A lysine near the end of a helix, with an aspartate beside it and a loop of alanines and prolines just beyond, is the landmark of this site on quinol monooxygenase YgiN. The binder was an antibody Fv, numbered sequentially along each chain. Both the complexes and the binding outcomes described here were computed, and none was measured.

The target: MAVLMVRATVRPECVDELEAALRKMFAAIEAARPKGVRYASYRLPDGVTYLAELEIADGIENPLSAIQEFREFQAGLKDWLAAPPSAERFEVRGAYAA

The starting design: VH: EVKLVESGGGLVQPGGSLRLACATSGFTFSDYTMSWVRQPPGKALEWLGFIRSKAYGSTTEYSASVKGRFTISRDNSQSSLYLQMNTLRAEDSATYYCARHISDFNYALDYWGQGTLVTVSA VL: DIVMTQSPSSLAVSAGEKVTMNCKSSQSLPQFPEEPNSLAWYQQKPGQSPKLLIYWIKFPYSGVPDRFTGSGSGTDFALTISSVQAEDLAVYYCKQDSKISTFGGGTKLEIK

The two are predicted to dock like this:
Amino acid sequence: MAVLMVRATVRPECVDELEAALRKMFAAIEAARPKGVRYASYRLPDGVTYLAELEIADGIENPLSAIQEFREFQAGLKDWLAAPPSAERFEVRGAYAA
Amino acid sequence: EVKLVESGGGLVQPGGSLRLACATSGFTFSDYTMSWVRQPPGKALEWLGFIRSKAYGSTTEYSASVKGRFTISRDNSQSSLYLQMNTLRAEDSATYYCARHISDFNYALDYWGQGTLVTVSA
Amino acid sequence: DIVMTQSPSSLAVSAGEKVTMNCKSSQSLPQFPEEPNSLAWYQQKPGQSPKLLIYWIKFPYSGVPDRFTGSGSGTDFALTISSVQAEDLAVYYCKQDSKISTFGGGTKLEIK
Repeated sequence: MAVLMVRATVRPECVDELEAALRKMFAAIEAARPKGVRYASYRLPDGVTYLAELEIADGIENPLSAIQEFREFQAGLKDWLAAPPSAERFEVRGAYAA
Repeated sequence: EVKLVESGGGLVQPGGSLRLACATSGFTFSDYTMSWVRQPPGKALEWLGFIRSKAYGSTTEYSASVKGRFTISRDNSQSSLYLQMNTLRAEDSATYYCARHISDFNYALDYWGQGTLVTVSA
Repeated sequence: DIVMTQSPSSLAVSAGEKVTMNCKSSQSLPQFPEEPNSLAWYQQKPGQSPKLLIYWIKFPYSGVPDRFTGSGSGTDFALTISSVQAEDLAVYYCKQDSKISTFGGGTKLEIK
């Protein structure tokens, strides 16, 4: 069981465009109700640093890849980011959700 | 300064074996994914495989052209990368490079060795 | 496997000219974030090892001159040199980066 943690810095002039794409993507994800995935996006108070958390159930392909708005968001990153994103894969050692 | 130095190339007969080494310095070797890449004389570069950093279990991936015949290993205490080549064929004749990935999740190759020549001929 | 096709195979231009060389993948490259990155460009001067120029399609590596620009999306990618200089004589390779990486066949740039 692994989680991918992604850190990215958005060019300040691109924040509004990225936020619009982010809202569109999460609306599409909520409509599709994909199973076997946890996905969350966070922004630091600096307004430009984002962290994303992606956890996919063992043995399945990422179900978000079937969602056009997810693919479009990922394809847009090169145009919005100040540098390539960084990512690390963590082994899950515990989790709780109410 | 980051430095990668390949060694162990030479002349070998078809069906033979050869072990290449890549001695590294100037960085914390165990923190990096490493690749092997070859280039036949006058031809394009060909990626052969990589071995992940210690933190990611030193797991390996191979191109279809060498899978089952070549084995990548590392010795983190010696800061050294290895390529064991078995069942060599004429088409394996090339200059062999080791190269460092920017990180475990950025596969771009930012530092390369000078290469070592392997010639497979009867 | 993803096949990377570069065009042209060679070209010769005068110093100061703008050059664009192309790299086409046989399928869309694997999507971030499951795969670490998508496309990089390497320069190999005669008798030398390759050097990284551009990674993640458009980002220059440290020390790379501003005249080098990467672009593209989907299956079509390009490296542009805005004003070619004599030291740019090299073969240029694209490489797609997935679990199984593949290089293109290269584009040889000569300076008249």

At the outset, light CDR-L2 lay against the target's Lys78 and the loop from Leu81 to Pro85. Light CDR-L1 reached between the target's helical residues and its sheet, while heavy Tyr56 and Phe105 met the strand carrying target Arg89.

The first step was light Lys58Glu, and predicted affinity fell sharply from that of the starting design. The lysine had lain against target Lys78, hydrogen-bonded to its backbone and formed a salt bridge with Asp79. Glutamate cannot donate that bond and would face a like charge, which probably explains why the variant found no reliable placement.

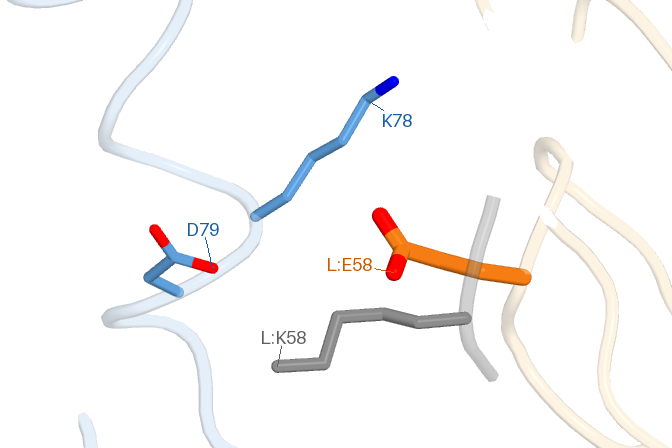
Light Lys58Glu beside target Lys78 and Asp79, with the old side chain gray, the new one orange and the target's residues blue. In every panel, a dashed line is a polar contact in that particular model; the text follows the consensus of the predictions, so the two can differ.

With light Phe59Leu, the modelled complex seemed far more loosely bound. The phenylalanine had spread across target Lys78, Leu81, Ala82, Ala83 and Pro84. Leucine kept the hydrophobicity but gave up the flat face that plausibly suits this loop, and the pose became uncertain.

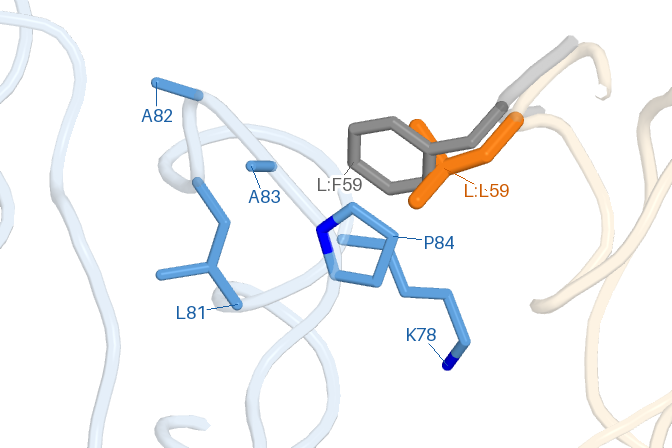
Light Phe59Leu with target Lys78 and Leu81 through Pro84.

Predicted binding after light Phe59Trp also deteriorated greatly, with no dependable pose. Aromatic character alone was therefore not enough against the target loop. With both a smaller and a larger side chain failing, the fit seemed to depend on phenylalanine's particular size and shape.

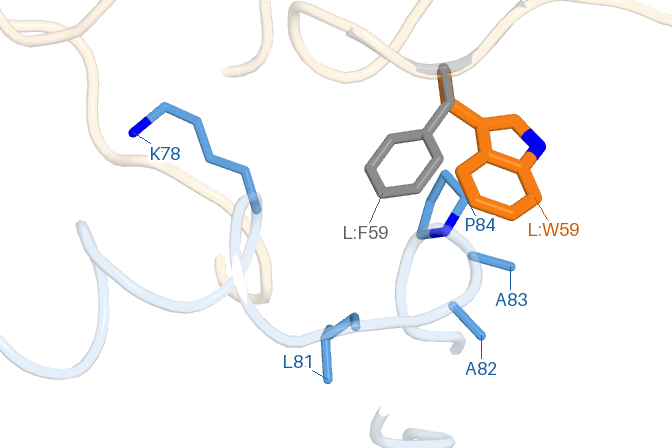
Light Phe59Trp laid onto the earlier pose, with target Lys78 and Leu81 through Pro84.

Next to the starting design, light Gln31Leu + Phe32Tyr + Trp56Met was predicted to bind far worse. Gln31 had touched target Gln74, Phe32 had met Val6 and Pro85, and Trp56 had covered Leu77, Lys78, Leu81, Pro84 and Pro85. Losing the broad indole was a plausible cause, but the substitutions came together and left no trustworthy complex to inspect.

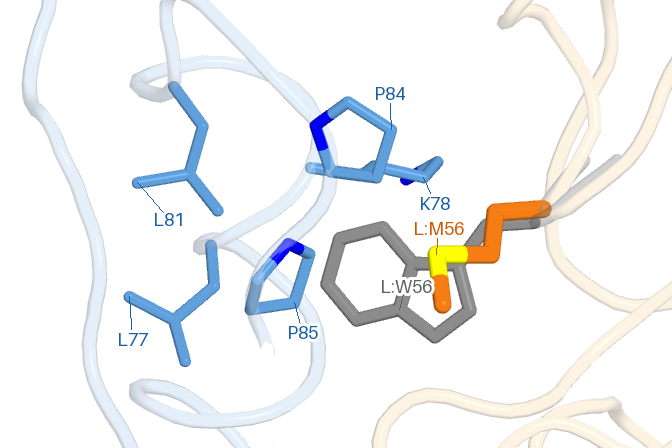
Light Trp56Met with target Leu77, Lys78, Leu81, Pro84 and Pro85.

Were the binder to take on light Gln31Asp, the expected result would be a large loss of binding. The glutamine had rested against target Gln74, and the variant could not be placed with confidence. A short, charged side chain may have been costly to shield from water beside this helix.

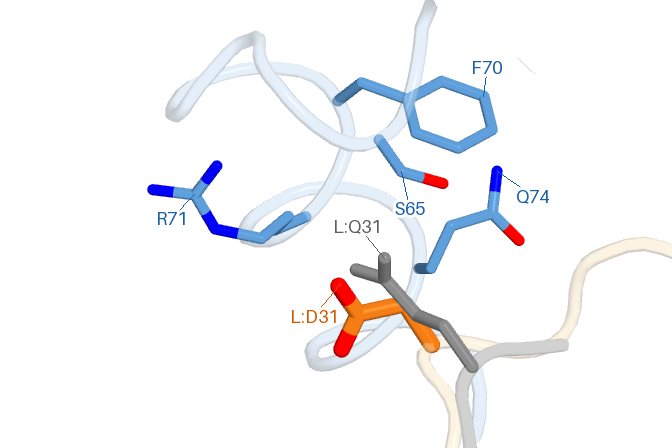
Light Gln31Asp laid onto the earlier pose, with target Ser65, Phe70, Arg71 and Gln74.

For light Trp56Ile + Lys58Asp + Phe59Ile, computed affinity was greatly diminished. This step removed the rings covering the target's helix end and loop, and reversed the charge facing its Asp79. No clear pose emerged, and the blame could not be divided among the substitutions.

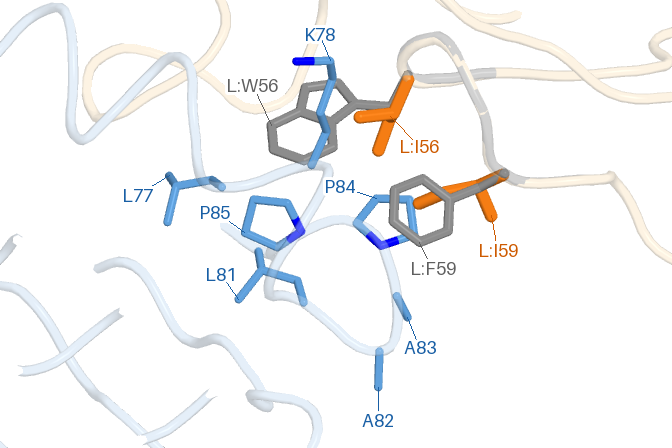
Light Trp56Ile and Phe59Ile laid onto the earlier pose, with target Leu77, Lys78 and Leu81 through Pro85.

With light Phe32Ile + Glu34Val + Phe59Arg, the predicted complex looked much looser. Valine could not reproduce Glu34's hydrogen bond to target Asn62, isoleucine replaced the ring against Val6 and Pro85, and arginine brought charge to a largely nonpolar loop. Any of these might have contributed to the poorly defined pose.

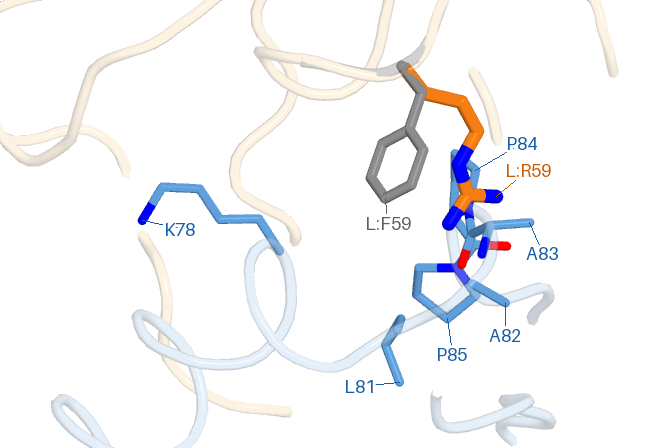
Light Phe59Arg laid onto the earlier pose, with target Lys78 and Leu81 through Pro85.

Modelled binding after light Tyr55Leu deteriorated severely. This framework tyrosine had touched only target Pro84, yet without it the Fv had no convincing placement. Aromatic rings stack well against proline, and this one may also have supported the neighbouring CDR-L2.

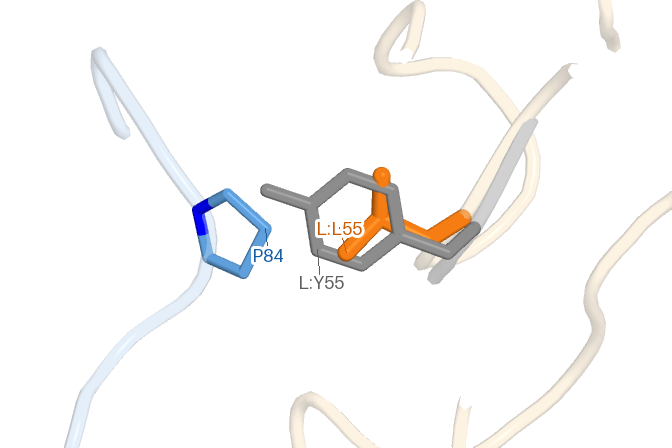
Light Tyr55Leu laid onto the earlier pose, with target Pro84.

Against the starting design, still the best design so far, light Tyr55Phe was predicted to bind far worse. Only the hydroxyl was removed, but the pose again became uncertain, so the ring could not be the whole story. The contact with target Pro84 did not explain why the hydroxyl should matter.

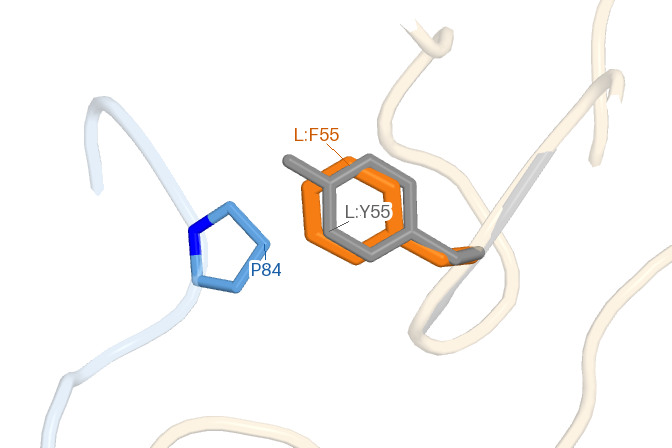
Light Tyr55Phe laid onto the earlier pose, with target Pro84.

Giving the binder heavy Phe105Trp brought a predicted improvement in binding. In CDR-H3, the phenylalanine had touched target Leu4, Ala87, Glu88 and Arg89, whereas the tryptophan settled against Pro85 and Ala87. The broader ring may have fitted better where the target's loop becomes a strand, even though it gave up other neighbours. The substitution was carried forward.

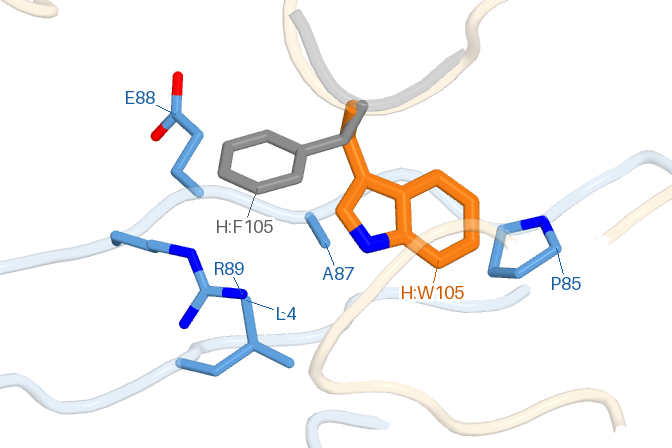
Heavy Phe105Trp with target Leu4, Pro85, Ala87, Glu88 and Arg89.

For light Gln31Phe, computed affinity improved over the best design so far. The ring kept the contact with target Gln74 and extended to Val6, Leu77 and Lys78. Covering this nonpolar surface was the likely benefit, and would also fit aspartate's poor showing here.

Nearby, heavy Trp105 gained target Ser86, but light Trp56 lost Leu77 and light Ile57 lost Lys78. Light Glu34 gave up a backbone hydrogen bond to target Arg89, and light Lys58 came near the like charge of Arg11. Phe31 was kept alongside heavy Trp105.

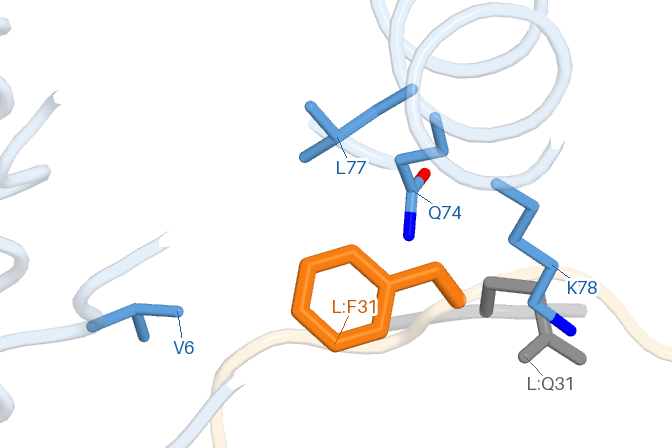
Light Gln31Phe with target Val6, Gln74, Leu77 and Lys78.

With light Tyr55Leu, now on this new background, the modelled complex seemed more loosely bound, though the loss was less severe than before. Leucine still touched target Pro84, and light Lys58 regained its hydrogen bond to the backbone of Lys78. These contacts did not account for the decline, and tyrosine stayed.

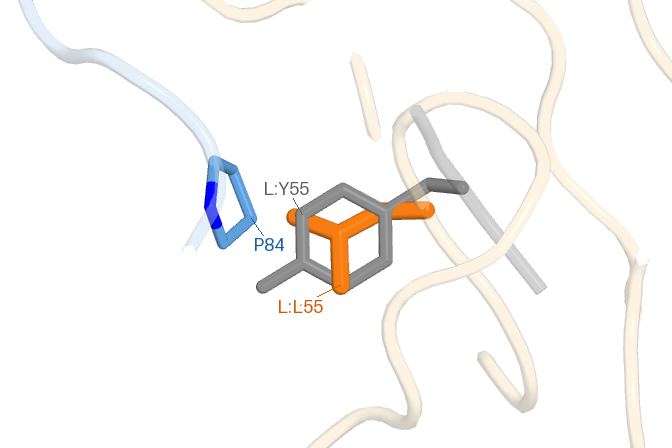
Light Tyr55Leu with target Pro84.

Predicted binding after light Pro33Tyr + Glu34Asp + Glu35Lys improved. Pro33 had by then been touching target Leu54, Phe70 and Gln74. The tyrosine reached Val6, Tyr39 and Ala52 in the sheet and Gln74 and Leu77 on the helix, with a backbone hydrogen bond to Gln74. Asp34 preserved the hydrogen bond to target Asn62 and added contact with Leu54 and Ile56. Glu35 had lacked a steady partner, whereas Lys35 formed a salt bridge with target Glu61.

Around them, light Phe32 picked up target Phe70 and Arg71, and light Trp56 recovered Leu77. Light Lys58 was no longer near target Arg11, while light Phe59 lost Leu81. Fuller packing between helix and sheet and better charge pairing could both have helped, but this step did not separate them. All three substitutions were carried forward.

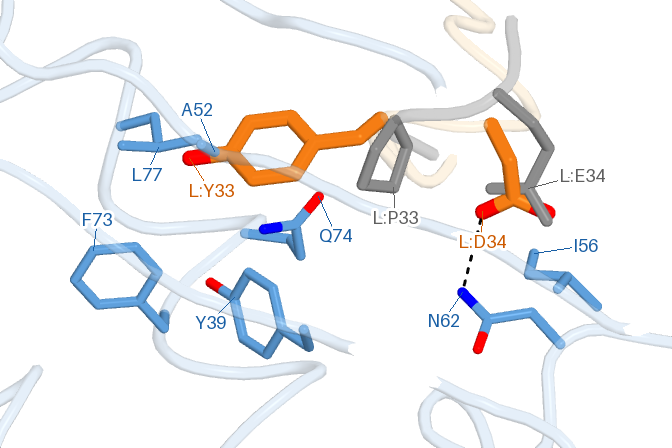
Light Pro33Tyr and Glu34Asp with target Tyr39, Ala52, Ile56, Asn62, Phe73, Gln74 and Leu77.

Next to the best design so far, the light Lys35His variant was predicted to bind far worse. Histidine, shorter and mostly uncharged, lost the salt bridge to target Glu61 and found no lasting contact. Light Phe32 also came away from target Phe70, Arg71 and Gln74, although light Phe31 gained Gln74 and light Tyr33 gained Leu54 and Phe70. This suggested that the salt bridge helped hold CDR-L1 in position.

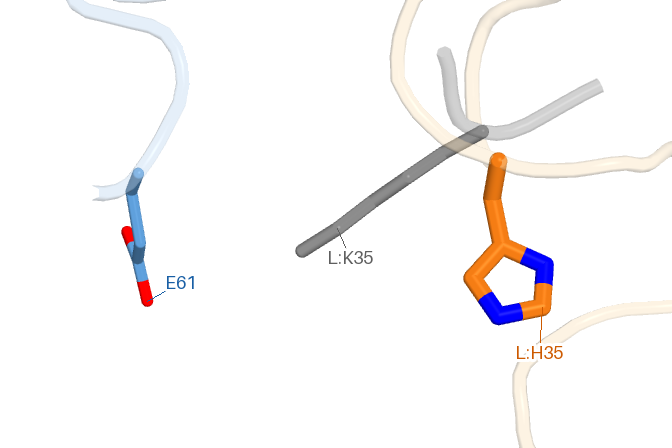
Light Lys35His with target Glu61.

Were the binder to take on light Phe32Met, essentially no change in binding would be expected. Methionine kept the contacts with target Phe70, Arg71 and Gln74 and lost only Ser65. A flexible nonpolar chain apparently served this helical surface about as well as a ring, but with no clear gain Phe32 remained.

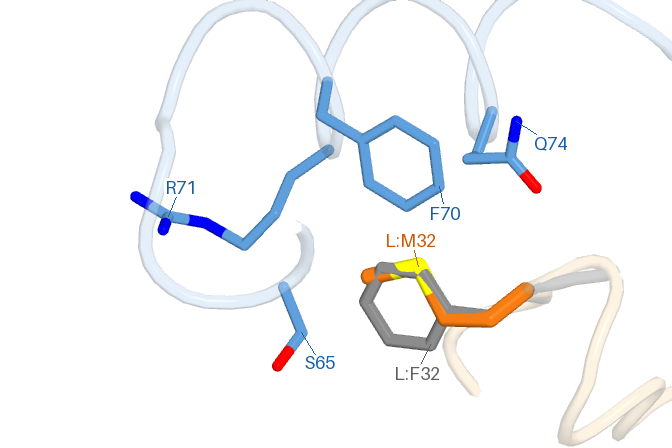
Light Phe32Met with target Ser65, Phe70, Arg71 and Gln74.

For light Trp56Tyr, computed affinity dropped far below that of the best design so far, and the pose was unreliable. The indole had spanned target Leu77 and Lys78 on the helix and Leu81, Pro84 and Pro85 in the loop. Tyrosine was probably too narrow to cover both, in keeping with the earlier combinations containing methionine or isoleucine here.

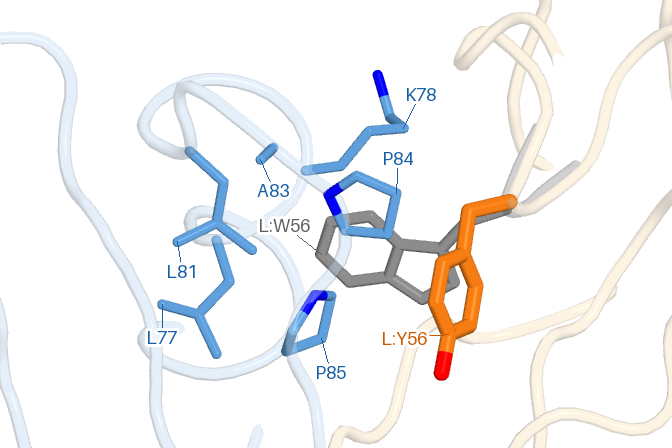
Light Trp56Tyr with target Leu77, Lys78, Leu81, Ala83, Pro84 and Pro85.

With heavy Tyr56Met + light Lys35Arg + light Tyr55Arg, the predicted complex seemed much less tightly bound and had no settled arrangement. Heavy Tyr56, in CDR-H2, had lain against target Arg89 and hydrogen-bonded to its backbone, which a methionine side chain would be unlikely to do. Light Arg35 kept the charge needed for target Glu61, while light Arg55 put charge beside Pro84. Position 55 had already proved sensitive, but the individual effects remained unknown.

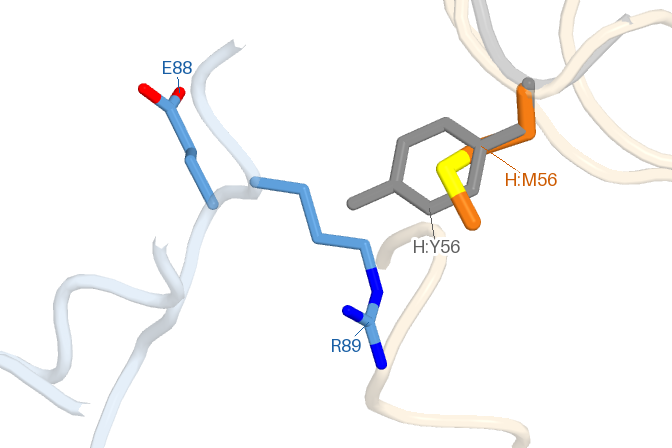
Heavy Tyr56Met laid onto the earlier pose, with target Glu88 and Arg89.

Modelled binding after light Phe31Met + Lys58Tyr + Phe59Leu deteriorated markedly, leaving the placement in doubt. The step removed the ring against target Leu77, the positive charge paired with Asp79, and the ring over Ala82, Ala83 and Pro84. Phe59Leu had been damaging alone on the starting design, so this result said little about its companions.

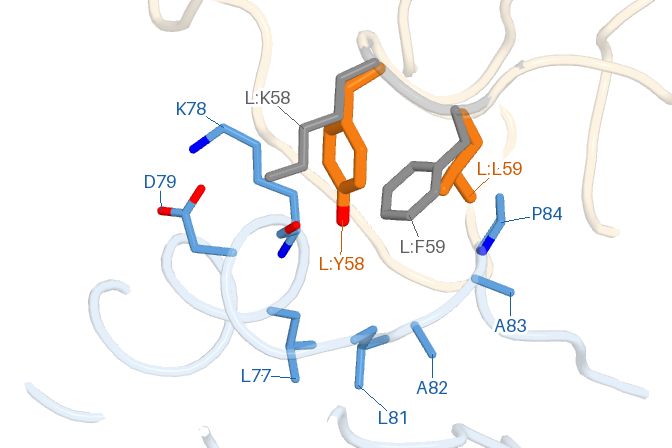
Light Phe59Leu and Lys58Tyr laid onto the earlier pose, with target Leu77 through Asp79 and Leu81 through Pro84.

The best design overall carried heavy Phe105Trp and light Gln31Phe + Pro33Tyr + Glu34Asp + Glu35Lys. It was predicted to bind far better than the start, with a confidently modelled interface.

Its sequence: VH: EVKLVESGGGLVQPGGSLRLACATSGFTFSDYTMSWVRQPPGKALEWLGFIRSKAYGSTTEYSASVKGRFTISRDNSQSSLYLQMNTLRAEDSATYYCARHISDWNYALDYWGQGTLVTVSA VL: DIVMTQSPSSLAVSAGEKVTMNCKSSQSLPFFYDKPNSLAWYQQKPGQSPKLLIYWIKFPYSGVPDRFTGSGSGTDFALTISSVQAEDLAVYYCKQDSKISTFGGGTKLEIK

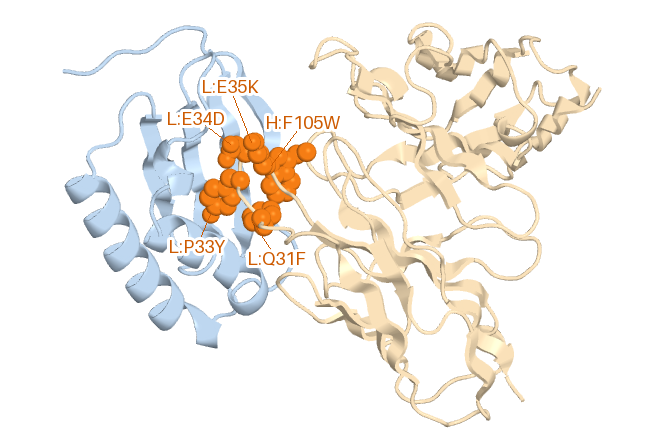
The whole final complex, with the target pale blue, the binder pale orange and the side chains that differ from the start as orange spheres.

For this target, the predictions favored closely fitted aromatic side chains from the helix end through the proline-rich loop. That meant light Phe31 against target Leu77, light Trp56 across helix and loop, light Phe59 over Ala82 to Pro84, light Tyr55 beside Pro84, and heavy Trp105 along Pro85 to Ala87. They also favored lysines at light 58 and 35, paired with target Asp79 and Glu61.

Light Tyr33 between the target's helix and sheet and light Asp34 at its Asn62 belonged to the favored design, though neither was tested alone. The same caution applied to heavy Tyr56 at target Arg89. Light 32 accepted either phenylalanine or methionine. The changes to avoid, on these predictions, were acidic side chains at light 31 or 58, loss of the positive charge at light 35, and replacement of the rings at light 55, 56 or 59, even by another aromatic.